The target is a beta-galactoside-binding lectin from Aves, the birds, and the sequence shown may be one domain of it.
Target sequence: MSCQGPVCTNLGLKPGQRLTVKGIIAPNAKSFVMNLGKDSTHLGLHFNPRFDAHGDVNLIVCNSKKMEEWGTEQRETVFPFQKGAPIEITFSINPSDLTVHLPGHQFSFPNRLGLSVFDYFDTHGDFTLRSVSWE
Parent sequence at the start, a nanobody numbered sequentially from its first residue: QVQLQESGGGLVQPGGSLRLSCAASGDVFTIEFRGWYRQSPGKQRELVATITDDDEITHVYSVKGRFTISRENAKNAWYLQMNSLKPEDTGVYYCHAVTDSWVHSWGQGTQVTVSS
No measured affinities stand behind what follows: the structures and the outcomes alike are computed predictions.

Problem: His104 sits in CDR3 of the binder, where its ring rests against the lectin's Pro86, a strand residue. The first step is the swap H104S, which puts a small hydroxyl side chain where the ring was. Can serine do the same job?

Solution: The swap is predicted to be damaging, and the parent sequence keeps His104. The model does not settle on a position for Ser104, so no new contact can be named. A likely reason is size: serine has much less surface than histidine to lay against a proline.

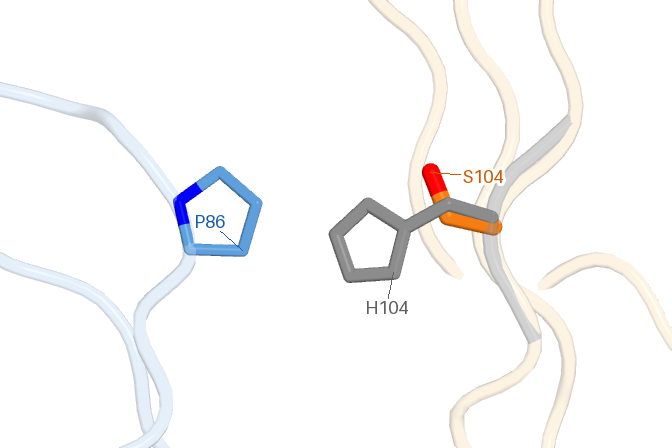
H104S, with the old side chain in gray, the new one in orange and the lectin's Pro86 in blue; the variant is laid onto the parent's pose. Here and below, any dashes link polar atoms that lie close in one sampled model; only those that persist from model to model count as bonds in the text.

Problem: Now three swaps arrive together: T50N in CDR2, with V98L and W102Y in CDR3. Thr50 only grazes the lectin's Gly84. Val98 lies on Pro86, and Trp102 covers Lys22, Gly23, Pro86 and Arg130 of the target. What happens when all three change at once?

Solution: The combination is computed to be unfavorable, so none of it is carried forward. None of the three new side chains is placed with confidence. The smaller ring of tyrosine may cover less of the lectin than tryptophan does, but with three changes made together, the blame cannot be assigned to any one.

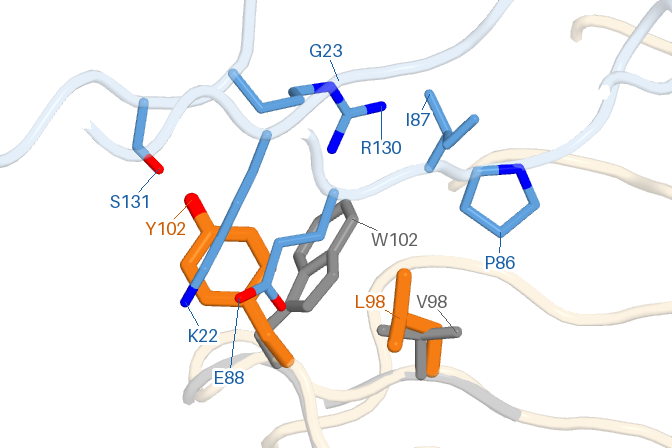
W102Y and V98L, laid onto the parent's pose, near the lectin's Lys22, Gly23, Pro86, Ile87, Glu88, Arg130 and Ser131.

Problem: Glu32, in CDR1 of the binder, forms a salt bridge with the lectin's Arg130. The swap E32Q keeps nearly the same size and shape but removes the negative charge. Is the shape enough?

Solution: It appears not to be. The step is predicted to be damaging, and Glu32 stays. Gln32 has no reliably modelled contacts, but the chemistry suggests a reason: a neutral amide cannot form a salt bridge with arginine.

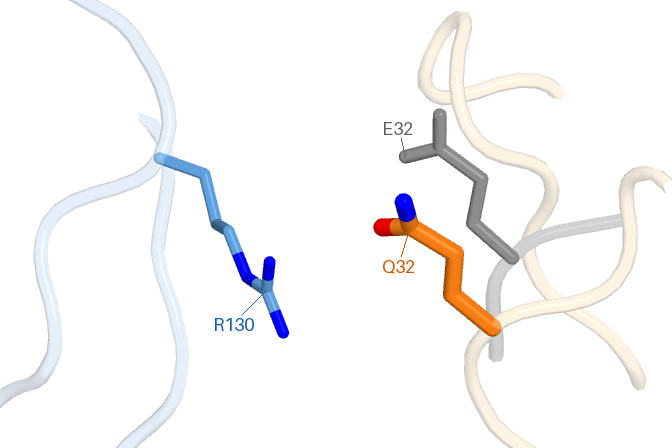
E32Q, facing the lectin's Arg130.

Problem: The next step joins D55G and T58I in CDR2 with D100S in CDR3. Neither Asp55 nor Asp100 has a steady contact with the target, while Thr58 packs on Pro27, in a loop of the lectin. Do two quiet positions and one working one change freely together?

Solution: This trio is computed to be unfavorable, and the parent sequence is unchanged. The variant's interface is too uncertain to read contacts from. Isoleucine gives up threonine's hydroxyl, which may matter beside a polar loop, yet the three swaps are not separated here and the cause stays open.

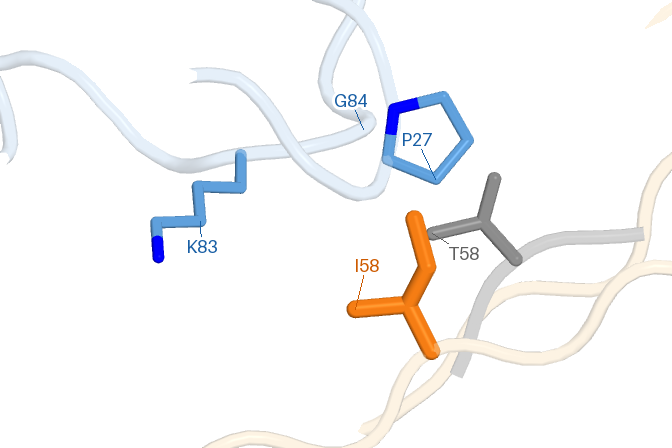
T58I, beside the lectin's Pro27, Lys83 and Gly84.

Problem: Phe33, in CDR1, packs on Ile24 and Pro86, two strand residues of the lectin. F33Y keeps the aromatic ring and adds a hydroxyl. Is that a small change or a large one?

Solution: It is large enough to count, since the swap is predicted to be damaging, and Phe33 is retained. Where Tyr33 would settle is not clear from the model. One possible reason is that a polar hydroxyl pays a cost in a greasy patch, though no contact confirms it.

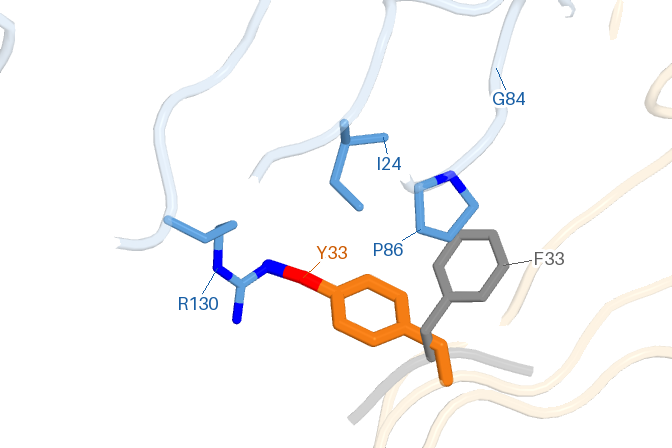
F33Y, near the lectin's Ile24, Gly84, Pro86 and Arg130.

Problem: Back at CDR2, Thr58 still packs on the lectin's Pro27. The swap T58G strips the side chain away altogether. How much does this contact matter on its own?

Solution: Rather little at this stage. T58G is predicted to be tolerated, with no clear gain or loss, and the parent sequence keeps Thr58. Gly58 is not modelled firmly enough to describe. The packing on Pro27 is probably a minor contribution here, as removing it changes so little.

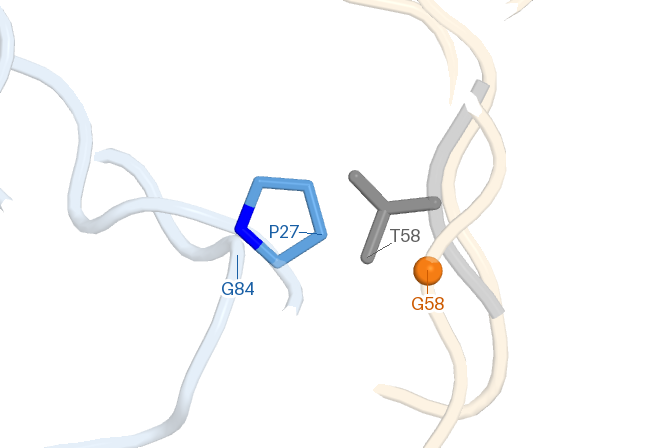
T58G, near the lectin's Pro27 and Gly84.

Problem: His104 comes up again, still resting on the lectin's Pro86. This time the swap is H104K, a long side chain with a positive charge. Does charge serve this spot, with the lectin's Glu88 nearby?

Solution: The step is computed to be favorable, and Lys104 enters the parent sequence. Lys104 forms a salt bridge with Glu88, and opposite charges meeting is the likely reason. Other binder residues shift as well: Trp102 gains a hydrogen bond to Glu88, and Thr58 gains one to the backbone of Pro27 along with packing on Lys83. In exchange, Phe33 leaves Ile24, and Arg45, in the framework, loses its backbone hydrogen bond to Gln82.

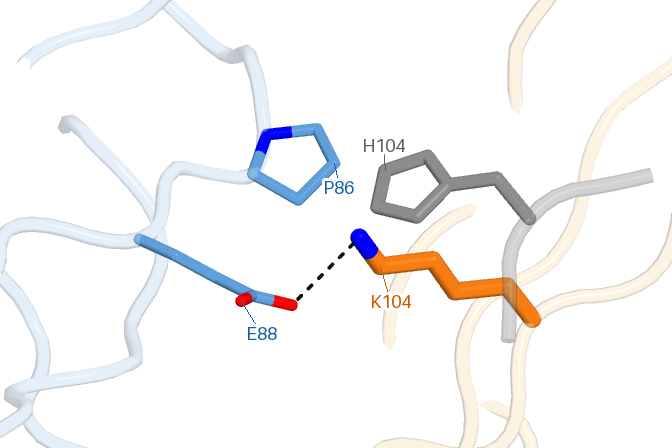
H104K, with the lectin's Pro86 and Glu88.

Problem: Trp102 now packs on Lys22, Gly23, Pro86, Glu88 and Arg130 of the lectin and hydrogen-bonds to Glu88. W102F leaves an aromatic side chain, but a smaller one with no polar group. Can phenylalanine stand in?

Solution: W102F is predicted to be severely damaging, and Trp102 remains. Phe102 has no dependable placement in the model. The loss fits what phenylalanine lacks: it is smaller than tryptophan and has nothing with which to hydrogen-bond to Glu88.

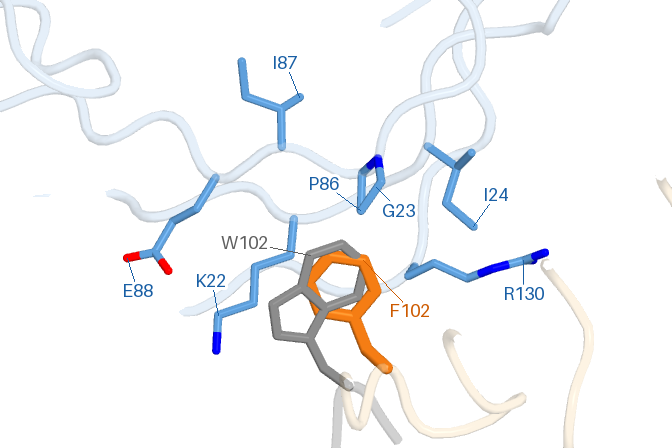
W102F, among the lectin's Lys22, Gly23, Ile24, Pro86, Ile87, Glu88 and Arg130.

Problem: Three swaps come together: E32Y and F33M in CDR1, and H96D in CDR3. Glu32 packs on Arg130 and forms a salt bridge with it, Phe33 packs on the lectin's Ala85 and Pro86, and His96 just brushes Pro86. What does the set do as a whole?

Solution: Together they are computed to be strongly unfavorable, and the parent sequence stands. No trustworthy contacts emerge for the new residues. Losing the acid that faces Arg130 is a plausible part of the harm, but the step does not show how much each swap contributes.

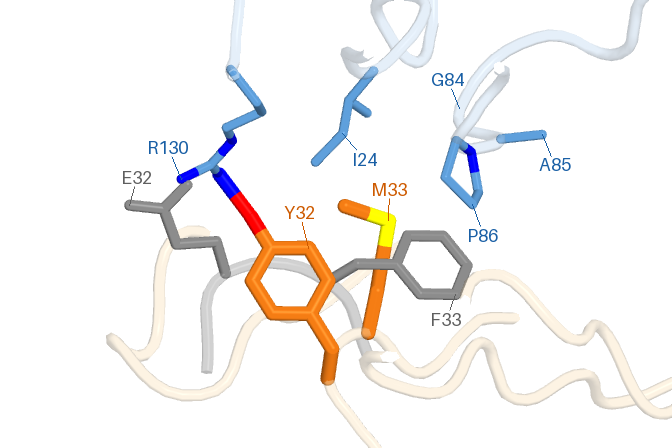
F33M and E32Y, near the lectin's Ile24, Gly84, Ala85, Pro86 and Arg130.

Problem: F33Y returns, now in company with T52R and E56A in CDR2. Phe33 packs on Ala85 and Pro86 of the lectin, while Thr52 and Glu56 both pack on Pro27. Does the company change the picture?

Solution: The set is predicted to be highly damaging and is dropped. The modelled interface is again too unsure to assign contacts. F33Y is unfavorable by itself in the earlier parent, so it may well contribute, but the shares of T52R and E56A cannot be told apart.

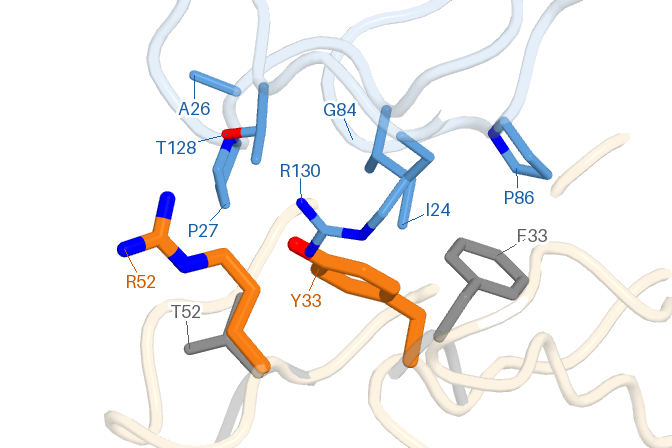
F33Y and T52R, laid onto the parent's pose, near the lectin's Ile24, Ala26, Pro27, Gly84, Pro86, Thr128 and Arg130.

Problem: This step combines V28T in CDR1, T58I in CDR2 and K104H in CDR3. Val28 has no steady target contact. Thr58 packs on Pro27 and Lys83 of the lectin and hydrogen-bonds to the backbone of Pro27, and Lys104 holds its salt bridge with Glu88. What do these changes cost or gain?

Solution: The cost is large: the combination is computed to be strongly unfavorable, and Lys104 and its neighbors stay. None of the replacements is located with confidence. Isoleucine cannot make a side-chain hydrogen bond, and histidine carries less positive charge than lysine under ordinary conditions, so either swap could hurt; the step does not isolate them.

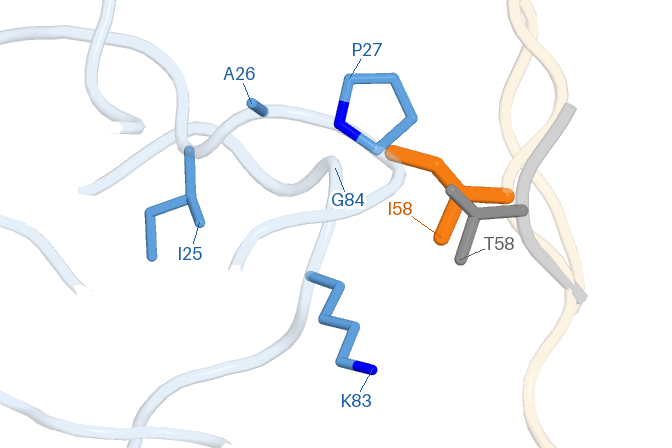
T58I, laid onto the parent's pose, near the lectin's Ile25, Ala26, Pro27, Lys83 and Gly84.

Problem: Glu32 in CDR1 both packs on the lectin's Arg130 and pairs with its charge. E32D keeps the acid but shortens the side chain. Is length important here, or only charge?

Solution: The shorter acid is predicted to be advantageous, and Asp32 joins the parent sequence. It keeps the salt bridge with Arg130 while the packing on that residue drops away. The retained charge plausibly explains why the swap is accepted; the contacts do not show why aspartate should be better than glutamate.

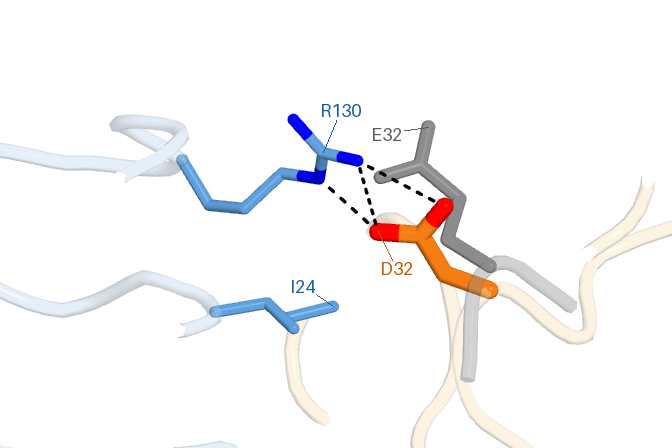
E32D, near the lectin's Ile24 and Arg130.

Problem: With Asp32 and Lys104 in place, F33Y appears once more as a single swap. Phe33 packs on Ala85 and Pro86 of the lectin. Does tyrosine fit this newer parent?

Solution: The swap is computed to be strongly unfavorable, and Phe33 stays. This time the contacts are readable, and they look richer. Tyr33 packs on Ile24, Ala85 and Pro86 and hydrogen-bonds to the backbone of Gly84, Leu47 reaches Gly84, and Trp102 reaches Ile24. Only Thr58's packing on Lys83 is lost. The contact list does not explain the result, a reminder that more contacts need not mean a better prediction.

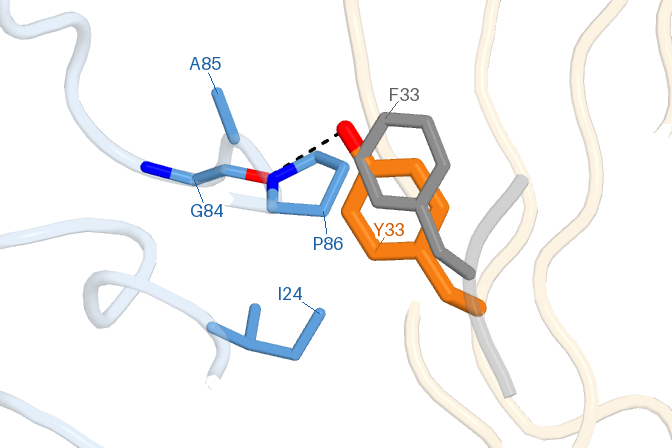
F33Y, with the lectin's Ile24, Gly84, Ala85 and Pro86.

Problem: Position 33 changes again, this time by F33W, alongside T50S and T58S in CDR2. Phe33 packs on Ala85 and Pro86 of the lectin, Thr50 grazes Gly84, and Thr58 hydrogen-bonds to the backbone of Pro27 and packs on Lys83. What do a larger ring and two smaller hydroxyl residues do together?

Solution: As a group they are predicted to be advantageous, and all three enter the parent sequence. Trp33 packs on Ile24 and Pro86 and hydrogen-bonds to the backbone of Gly84. Ser58 hydrogen-bonds to the backbone of both Pro27 and Lys83 and packs on Pro27, while Ser50 still only grazes Gly84. Trp102 also gains packing on Ile24. The larger aromatic surface and the added hydrogen bonds may both help, but no single swap earns the credit.

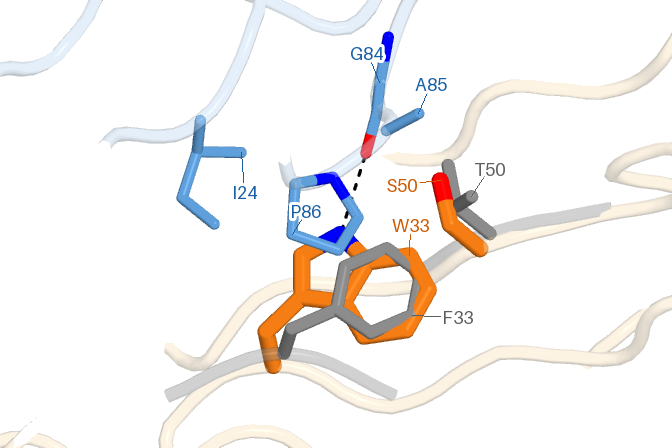
F33W and T50S, near the lectin's Ile24, Gly84, Ala85 and Pro86.

Problem: Ser50, in CDR2, lies close to the lectin's Gly84 with hardly any contact. S50R sets a long, positively charged side chain there. Is there use for it?

Solution: The swap is computed to be unfavorable, and Ser50 remains. Arg50 does find a contact, packing on Pro27, but Ser58 loses its hydrogen bonds to the backbone of Pro27 and Lys83. The bulk of arginine probably disturbs its neighbor, at a cost the new packing does not repay.

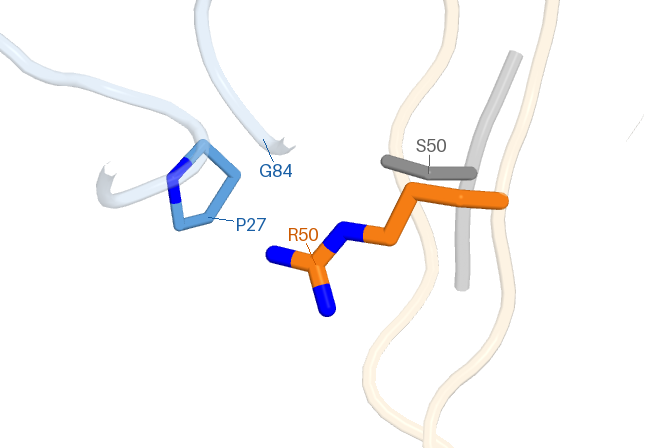
S50R, near the lectin's Pro27 and Gly84.

Problem: Ser58 hydrogen-bonds to the backbone of Pro27 and Lys83 and packs on Pro27, all in loops of the lectin. S58I, now alone, trades the hydroxyl for a branched, greasy side chain. Can packing replace hydrogen bonding?

Solution: Not in this model. S58I is predicted to be severely damaging, and the parent sequence keeps Ser58. Ile58 makes no steady contact with the target at all. Isoleucine has no polar group to replace serine's hydrogen bonds, which is the likeliest reason for the loss.

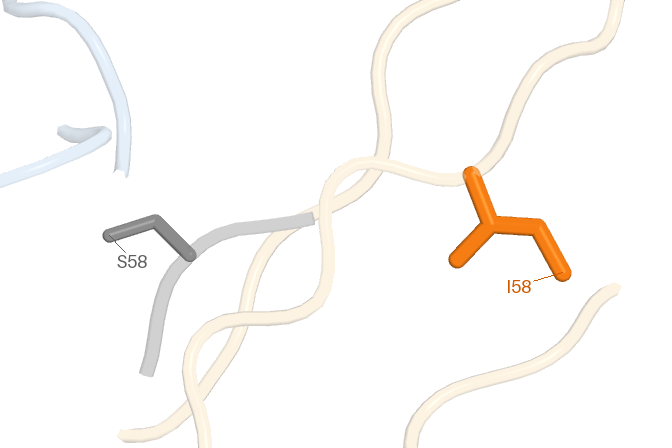
S58I, with the old binder laid onto the new pose; no residue of the lectin is close enough to be drawn.

Problem: Glu56, at the edge of CDR2, barely meets the lectin's Pro27. E56L exchanges a charged side chain for a greasy one. Does that draw it closer?

Solution: It does not, and the swap is predicted to be tolerated, about level with the parent sequence, which keeps Glu56. Leu56 meets Pro27 as lightly as before, while Ser58 loses its hydrogen bond to the backbone of Pro27. A position with so little contact probably has little influence of its own.

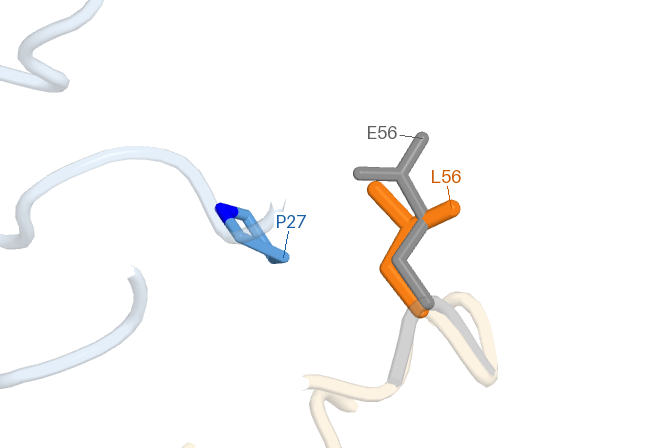
E56L, near the lectin's Pro27.

The best design overall is therefore the parent sequence carrying Asp32, Trp33, Ser50, Ser58 and Lys104, computed to be far more favorable than the starting one.
Final sequence: QVQLQESGGGLVQPGGSLRLSCAASGDVFTIDWRGWYRQSPGKQRELVASITDDDEISHVYSVKGRFTISRENAKNAWYLQMNSLKPEDTGVYYCHAVTDSWVKSWGQGTQVTVSS

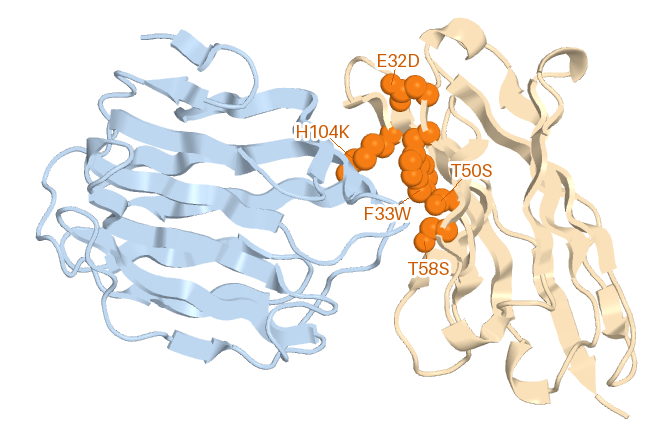
The whole final complex, with the lectin in pale blue, the nanobody in pale orange and the side chains that differ from the start as orange spheres.

What, then, does this lectin want from a binder? The predictions favor a broad aromatic center with matched charges around it. Trp102 is the center, spread over Lys22, Gly23, Ile24, Pro86, Ile87, Glu88 and Arg130 and hydrogen-bonded to Glu88; phenylalanine there is strongly disfavored, and tyrosine fares poorly in a mixed set. Position 104 favors lysine, which pairs with Glu88, over histidine or serine. Position 32 favors an acid facing Arg130, aspartate above glutamate, and the neutral glutamine is worse.

Position 33 favors a large aromatic side chain, but not tyrosine, which is predicted to do harm each time it appears. Tryptophan looks good there, though only alongside two other swaps. Position 58 favors a small hydroxyl residue that can reach the loop backbone at Pro27 and Lys83. Isoleucine is best avoided; glycine is tolerated, but only in the starting design, before those hydrogen bonds form. Position 50 seems to favor staying small, since arginine there is unfavorable, while position 56 looks permissive toward leucine. Val98 on Pro86, and the backbone hydrogen bonds from Leu47 to Gln82 and from Thr99 to Arg130, complete the modelled interface, but no step tests them singly.